Biochemist: The target is the mini-circle protein from Catenulispora: MSDQGPPAVVAGEKDTLLTFMRYLREAIIRKAEGLPDDIARRSGLPTGASPLGLLKHLTGVEVVWLEWAFLGRDPFPELGMDVVETDTVASCVAAYRAAAARADAIWATLDDLDAVSAREDRTLRWILVHTVEELARHAGHMDVMREMIDGSAGR

The starting minibinder is: NEEEEAEAIRELLRMSRRGPDDERLYEAIEYMEERGFSKQEMIRLVSEALKIAKENNGDEDVLEFFKGVLLRLV

Structure prediction before any mutation:
Amino acid sequence: MSDQGPPAVVAGEKDTLLTFMRYLREAIIRKAEGLPDDIARRSGLPTGASPLGLLKHLTGVEVVWLEWAFLGRDPFPELGMDVVETDTVASCVAAYRAAAARADAIWATLDDLDAVSAREDRTLRWILVHTVEELARHAGHMDVMREMIDGSAGR
Amino acid sequence: NEEEEAEAIRELLRMSRRGPDDERLYEAIEYMEERGFSKQEMIRLVSEALKIAKENNGDEDVLEFFKGVLLRLV
């Protein structure tokens, strides 16, 4: 209910960006929580994205750049936004939180932002900044969808 | 529509045989954009093409092509 920006932190580059990432994750989760499952499954944008579709997509995003690309771990995750009748707000939020927690555990072990990924030739810095960008973009999509559904506003 | 999507998947599979370098990956994205597919639709089409390629025991270069396209879309 409160509209708060990211926490003020005095930290280095990695920890500053991780703070923004975590803020964005929680903003996204809050916008999906409280929706009835059938509403959350429906497309809320002209482009066809739904609240649950975005959560499923972002669950894959938490894995693809850090685990698949940087660490070279298999398998390549699902990145689609397709939603099925068995998807619920609770199940999609739980899966997203689990992927995010795993990502945070990995980030805690990585200090060299100039290191290059095993796949796709990106620096860890690029991956960190891009993940923040991706989350911010989709947080905005969630904001618009939630406002269209029930008039909710805020970050 | 379903017919346009089926044709797009067939064309993506043909394009994938040219290899996974950046030029080929962006040609695939351009192709889908020229046909009017949204980003979400492109992610779905490429995900389906990747699934088909895996089911048909596609070459690693073909699989790498589709993964590369997906990474440029996300």
């Amino acid at each position: 209910m409160s509209d708060q920006g990211p926490p003020a932190v005095v930290a280095g580059e990695k920890d500053t960006l991780l703070t923004f990432m975590r803020y964005l994750r929680e903003a996204i989760i809050r916008k999906a929580e409280g929706l009835p499952d059938d509403i959350a499954r429906r497309s809320g944008l002209p482009t066809g994205a739904s609240p649950l579709g975005l959560l499923k997509h972002l669950t894959g995003v938490e894995v693809v750049w850090l685990e698949w690309a940087f660490l070279g771990r298999d398998p390549f995750p699902e990145l689609g936004m397709d939603v099925v009748e068995t998807d619920t707000v609770a199940s999609c939020v739980a899966a997203y939180r689990a992927a995010a927690a795993r990502a945070d555990a990995i980030w805690a072990t990585l200090d060299d932002l100039d290191a290059v990924s095993a796949r796709e030739d990106r620096t860890l810095r690029w991956i960190l900044v891009h993940t923040v960008e991706e989350l911010a973009r989709h947080a905005g999509h969630m904001d618009v969808m939630r406002e269209m559904i029930d008039g909710s506003a805020g970050r | 529509n379903e017919e346009e999507e089926a044709e797009a998947i067939r064309e993506l599979l043909r394009m994938s045989r040219r290899g996974p370098d950046d030029e080929r990956l962006y040609e695939a994205i351009e192709y889908m954009e020229e046909r009017g597919f949204s980003k979400q639709e492109m992610i779905r089409l490429v995900s389906e093409a990747l699934k088909i390629a895996k089911e048909n025991n596609g070459d690693e270069d073909v699989l790498e092509f589709f993964k590369g396209v997906l990474l440029r879309l996300v």

Structural biologist: All structures here are modeled, so every effect on binding is a prediction, not a measurement.

Biochemist: What does the first trial, R44A in the binder's third helix, do?

Structural biologist: Computed binding is about unchanged. Neither arginine nor alanine holds a steady target contact here. Binder Ser38 picks up target Thr47, but the starting design remains the parent sequence.

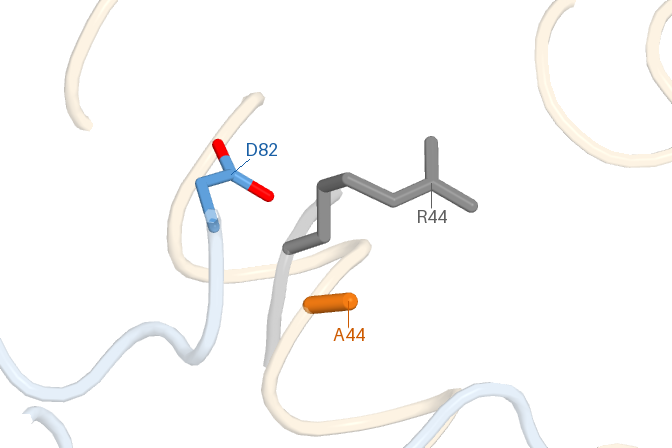
R44A near target Asp82, with the old side chain gray, the new one orange and the target blue. Here and below, any dashes link polar atoms that lie close in one sampled model; only those that persist from model to model count as bonds in the text.

Biochemist: And L70F, in the fourth helix?

Structural biologist: It underperforms in silico and is dropped. Both side chains rest against target Phe76 and Leu79, so the contacts don't explain the loss.

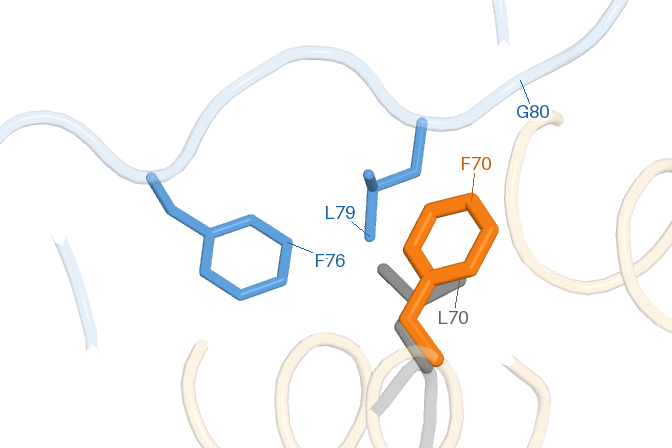
L70F with target Phe76, Leu79 and Gly80.

Biochemist: What about V74E, at the binder's C-terminus?

Structural biologist: Computed binding goes down, so valine stays. Glutamate keeps the backbone hydrogen bond to target His130 and adds a hydrogen bond to target His57. However, it gives up valine's nonpolar contact with target Leu79 and lies against target Glu134, where the negative charges probably repel.

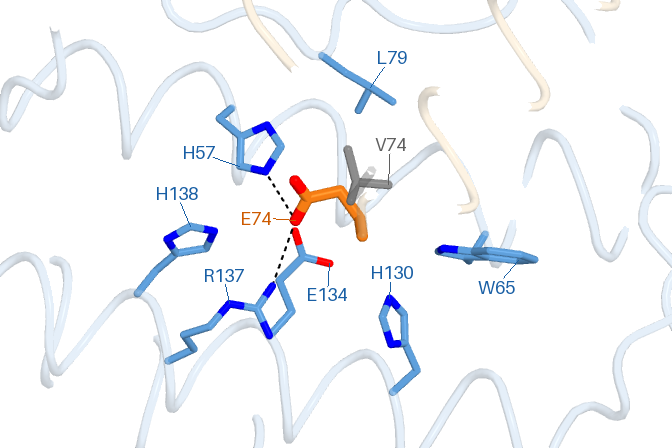
V74E with target His57, Leu79, His130 and Glu134.

Biochemist: How does L50N, in the third helix, fare?

Structural biologist: It underperforms the parent sequence in silico and is discarded. Leucine only grazes target Phe76, and asparagine has no lasting contact. Binder Leu71 also loses target Val64 and Phe76, suggesting that the polar replacement disturbs nearby packing.

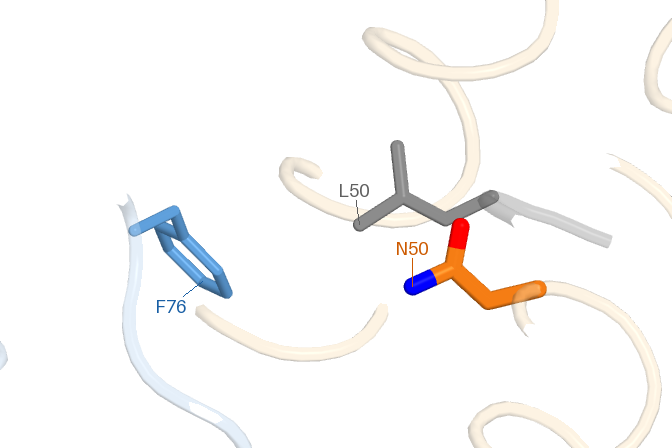
L50N with target Phe76.

Biochemist: Suppose I43H, L50F, K67N and L70M come together, across the third and fourth helices?

Structural biologist: Computed binding falls, and none is kept. Binder His43 retains isoleucine's contact with target His57, adds Gly80 and Met81, and hydrogen-bonds to the Leu79 backbone. Binder positions 50 and 70 lose touch with target Phe76, though 67 keeps it. Thinner coverage of that ring may matter, but no single mutation can be blamed.

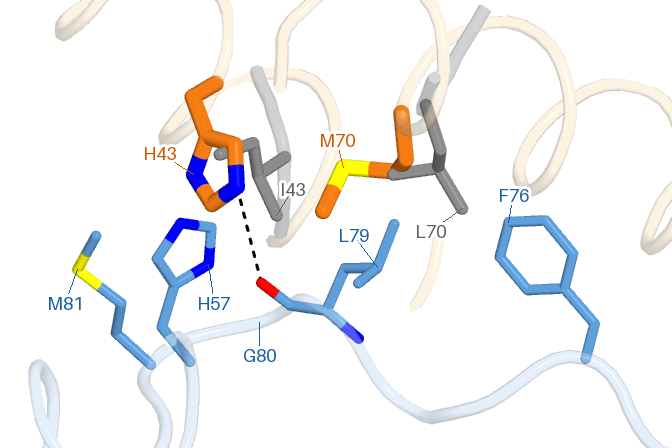
I43H and L70M with target His57, Phe76, Leu79, Gly80 and Met81.

Biochemist: And Q40L, K67L, L70M and L71W, in those same helices?

Structural biologist: This set underperforms by a wide margin in silico and is rejected. The parent sequence fits Leu71 among target Val64, Trp65, Trp68 and Phe76. Tryptophan might be too bulky there, but the mutant cannot be placed reliably on the target, so the cause stays uncertain.

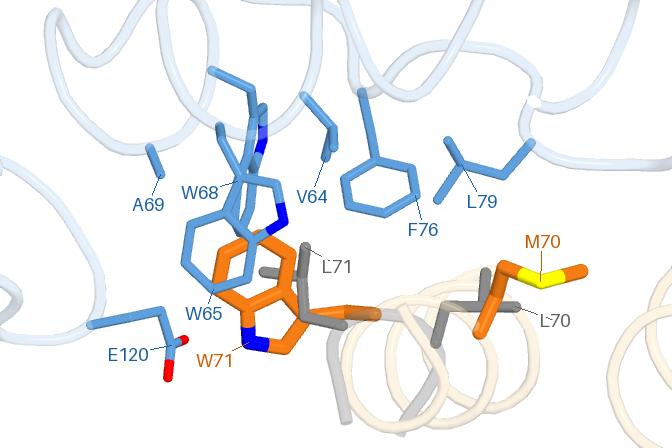
L71W and L70M with target Val64, Trp65, Trp68, Phe76 and Leu79.

Biochemist: What comes of V46T, in the third helix?

Structural biologist: Computed binding holds about level, and valine stays. Threonine adds a hydroxyl to a similar shape, but neither residue steadily engages the target.

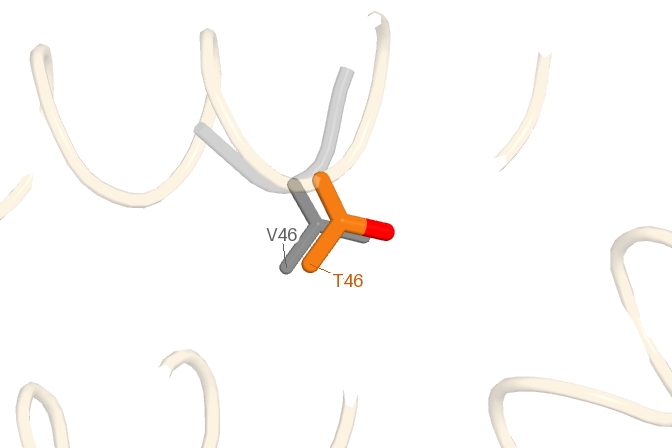
V46T, with no target residue close enough to draw.

Biochemist: And I43E, a turn earlier?

Structural biologist: That lowers computed binding, so isoleucine remains. It sits against target His57, whereas glutamate only brushes His57 and Met81. Binder Val74 also loses target Leu79. A charged group seems a poor substitute for this nonpolar packing.

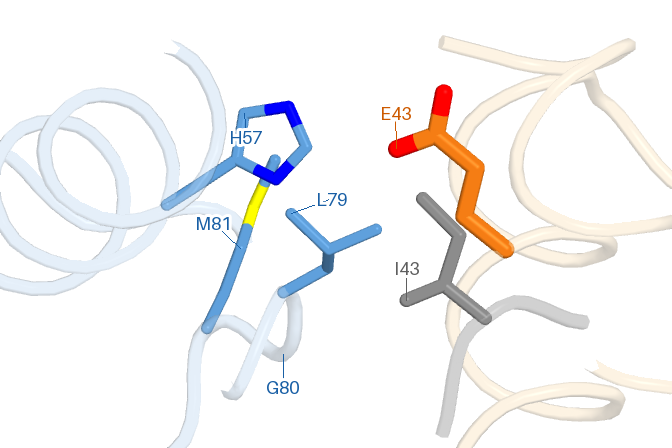
I43E with target His57, Leu79, Gly80 and Met81.

Biochemist: What about R44Q and L50Y in the third helix, with L71F and R72A in the fourth?

Structural biologist: They roughly tie with the parent sequence in silico and aren't adopted. Binder Gln44 gains hydrogen bonds to target Asp82 and the Met81 backbone, while binder Phe71 still covers target Val64, Trp65 and Trp68. Removing binder Arg72 costs a salt bridge to target Glu120, but also removes a like charge near target Arg122. Gains and losses may cancel.

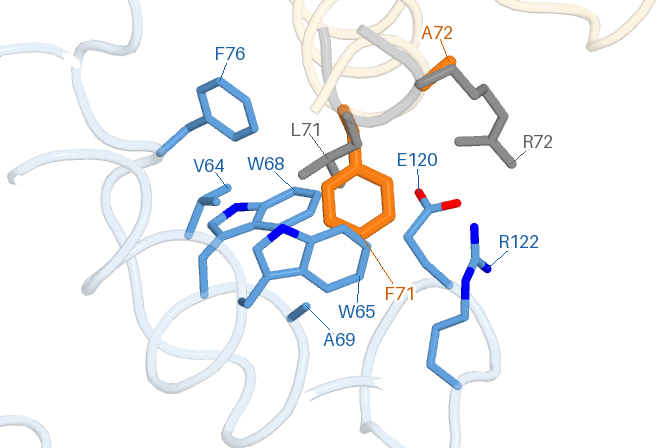
L71F and R72A with target Val64, Trp65, Trp68, Glu120 and Arg122.

Biochemist: How does Q40E do, early in the third helix?

Structural biologist: There is little change in computed binding, and glutamine stays. Its hydrogen bond to target Thr47 gives way to glutamate's contact with target Met81, apparently an even trade.

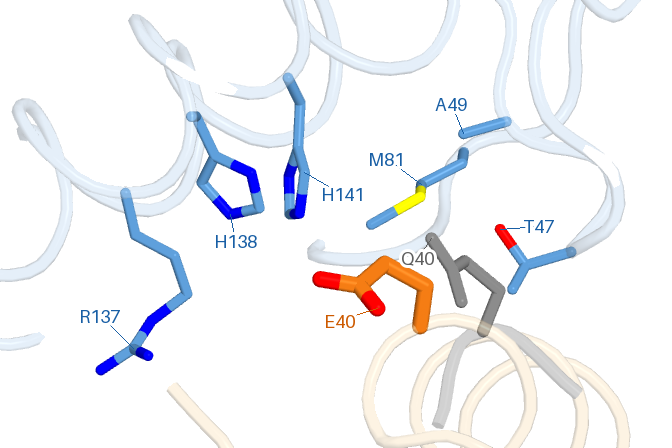
Q40E with target Thr47, Met81, His138 and His141.

Biochemist: And Q40F, at the same position?

Structural biologist: It outperforms in silico and becomes the parent sequence. Phenylalanine gives up the hydrogen bond but nestles among target Ala49, Leu54, Met81, His138 and His141, while binder Ser38 meets target Thr47. The broad ring probably fills this pocket of nonpolar groups and histidine rings better than glutamine does.

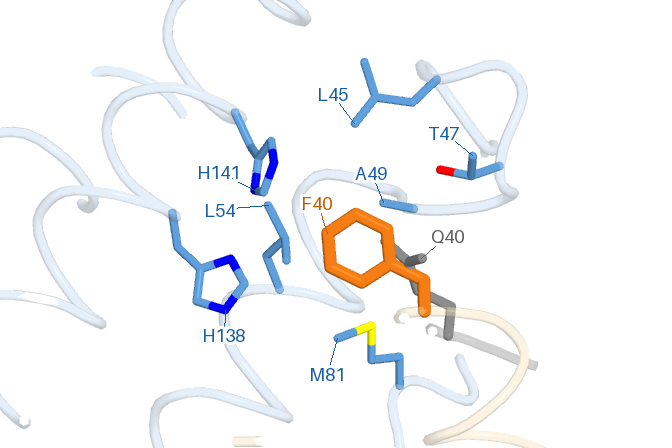
Q40F with target Ala49, Leu54, Met81, His138 and His141.

Biochemist: On that background, what does R44N do?

Structural biologist: Computed binding goes up, and Asn44 is carried forward. Arginine only skims target Asp82, whereas asparagine lies against target Met81 and hydrogen-bonds to its backbone. Alanine made little difference here on the earlier background, so the benefit probably comes from the amide's contacts more than from removing arginine.

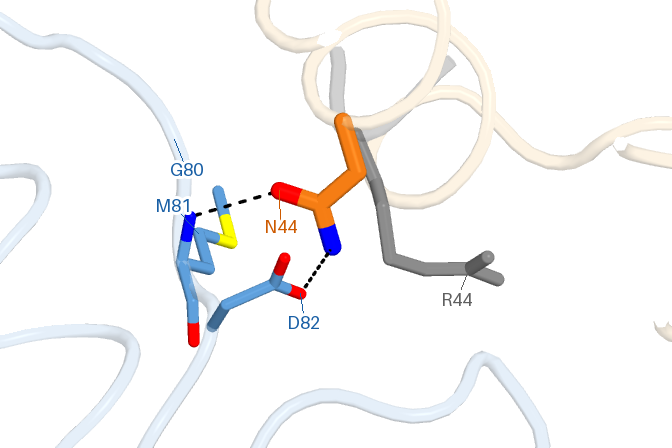
R44N with target Gly80, Met81 and Asp82.

Biochemist: What happens with Y26E and M32L in the second helix, plus F40E and K67R?

Structural biologist: The result is about even in silico, so the parent sequence stands. Binder positions 26 and 32 have no steady target contact before or after. Binder Glu40 retains only target Met81 from the pocket, while binder Arg67 adds target Trp68 and binder Val74 regains target Leu79. Those gains may compensate, but evidently Phe40 isn't indispensable in every combination.

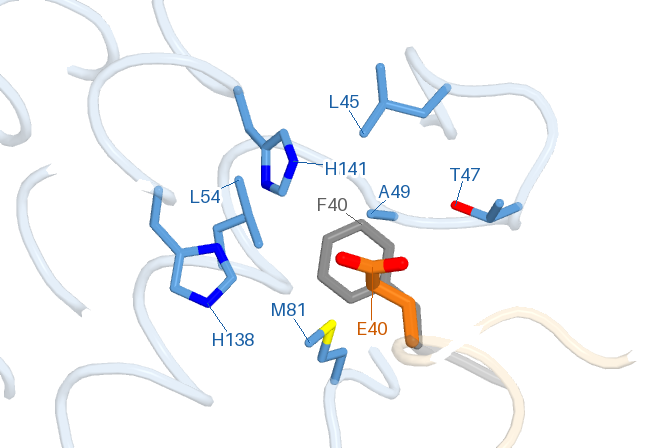
F40E with target Ala49, Leu54, Met81, His138 and His141.

Biochemist: And D21A in a loop, E48K and N56E in the third helix, and L71I?

Structural biologist: Together they outperform in silico, and all enter the parent sequence. E48K replaces a negative charge near target Asp82 with a positive one, plausibly easing repulsion. Binder Ile71 keeps target Val64, Trp65, Trp68 and Glu120 but leaves Phe76. Binder Lys67 gains target Trp68, and target Leu79 switches from binder Leu70 to Val74. Binder positions 21 and 56 make no steady target contact. The credit belongs to the set.

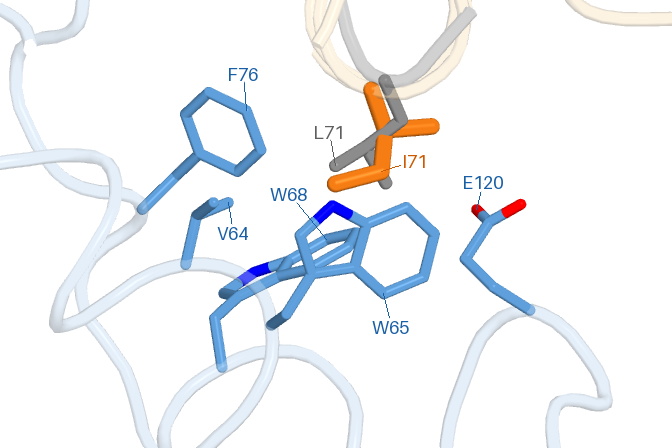
L71I with target Val64, Trp65, Trp68, Phe76 and Glu120.

Biochemist: What follows from I71R?

Structural biologist: Computed binding drops sharply, so isoleucine stays. Arginine forms a salt bridge to target Glu120, but binder Arg72 loses its own, and position 71 no longer reaches target Val64 or Trp65. The likely lesson is that a charge pair cannot replace hydrophobic packing here.

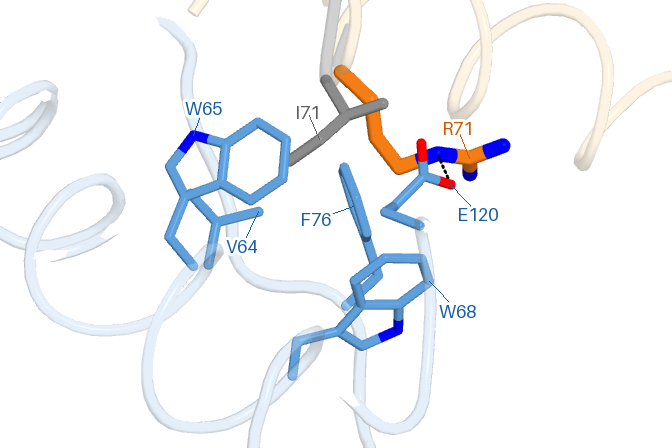
I71R with target Val64, Trp65, Trp68, Phe76 and Glu120.

Biochemist: And K39R, at the start of the third helix?

Structural biologist: It performs about equally in silico and isn't kept. Lysine has no steady target contact in this parent sequence. Arginine approaches the similarly charged target Arg137, while binder Val74 gains target His57, with no clear net effect.

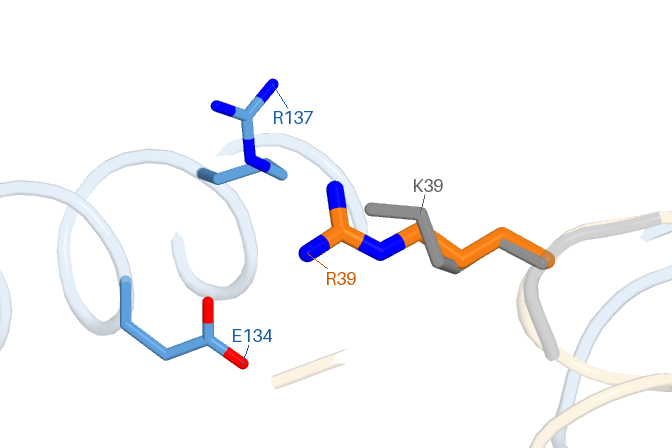
K39R with target Glu134 and Arg137.

Biochemist: Which design is best overall?

Structural biologist: The one carrying D21A, Q40F, R44N, E48K, N56E and L71I, which far outperforms the start in silico and has a confidently predicted interface: NEEEEAEAIRELLRMSRRGPADERLYEAIEYMEERGFSKFEMINLVSKALKIAKEENGDEDVLEFFKGVLIRLV

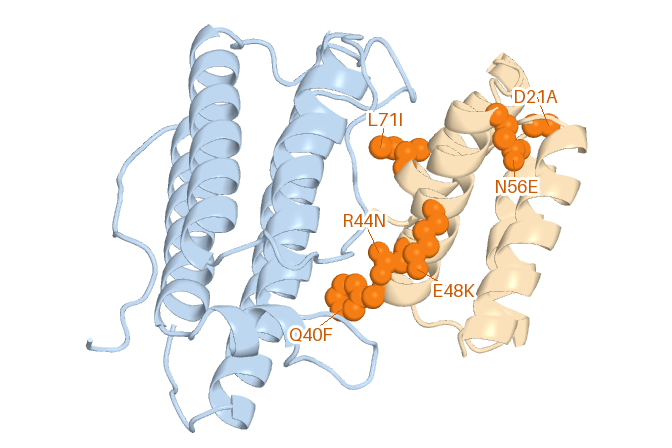
The final complex, with the target pale blue, the binder pale orange and side chains that differ from the start as orange spheres.

Biochemist: So what does this target want from a binder?

Structural biologist: On the binder's third helix, the predictions favor phenylalanine at 40 for the pocket around target Leu54, Met81 and His138, and nonpolar isoleucine at 43 against target His57. Small polar side chains suit the adjoining target loop: binder Asn44 and Ser47 hydrogen-bond to its backbone at Met81 and Gly80, respectively.

From the fourth helix onward, they favor a hydrophobic residue such as isoleucine at 71 against target Val64, Trp65 and Trp68, leucine at 70 against target Phe76, and valine at 74 beside target Leu79. Binder Lys67 lies along target Trp68 and Phe76, and binder Arg72 pairs with target Glu120.

They disfavor glutamate at binder positions 43 and 74, asparagine at 50, phenylalanine at 70 and especially arginine at 71. Tryptophan at 71 and an acid at 48 also merit caution, though that evidence comes only from combined mutations.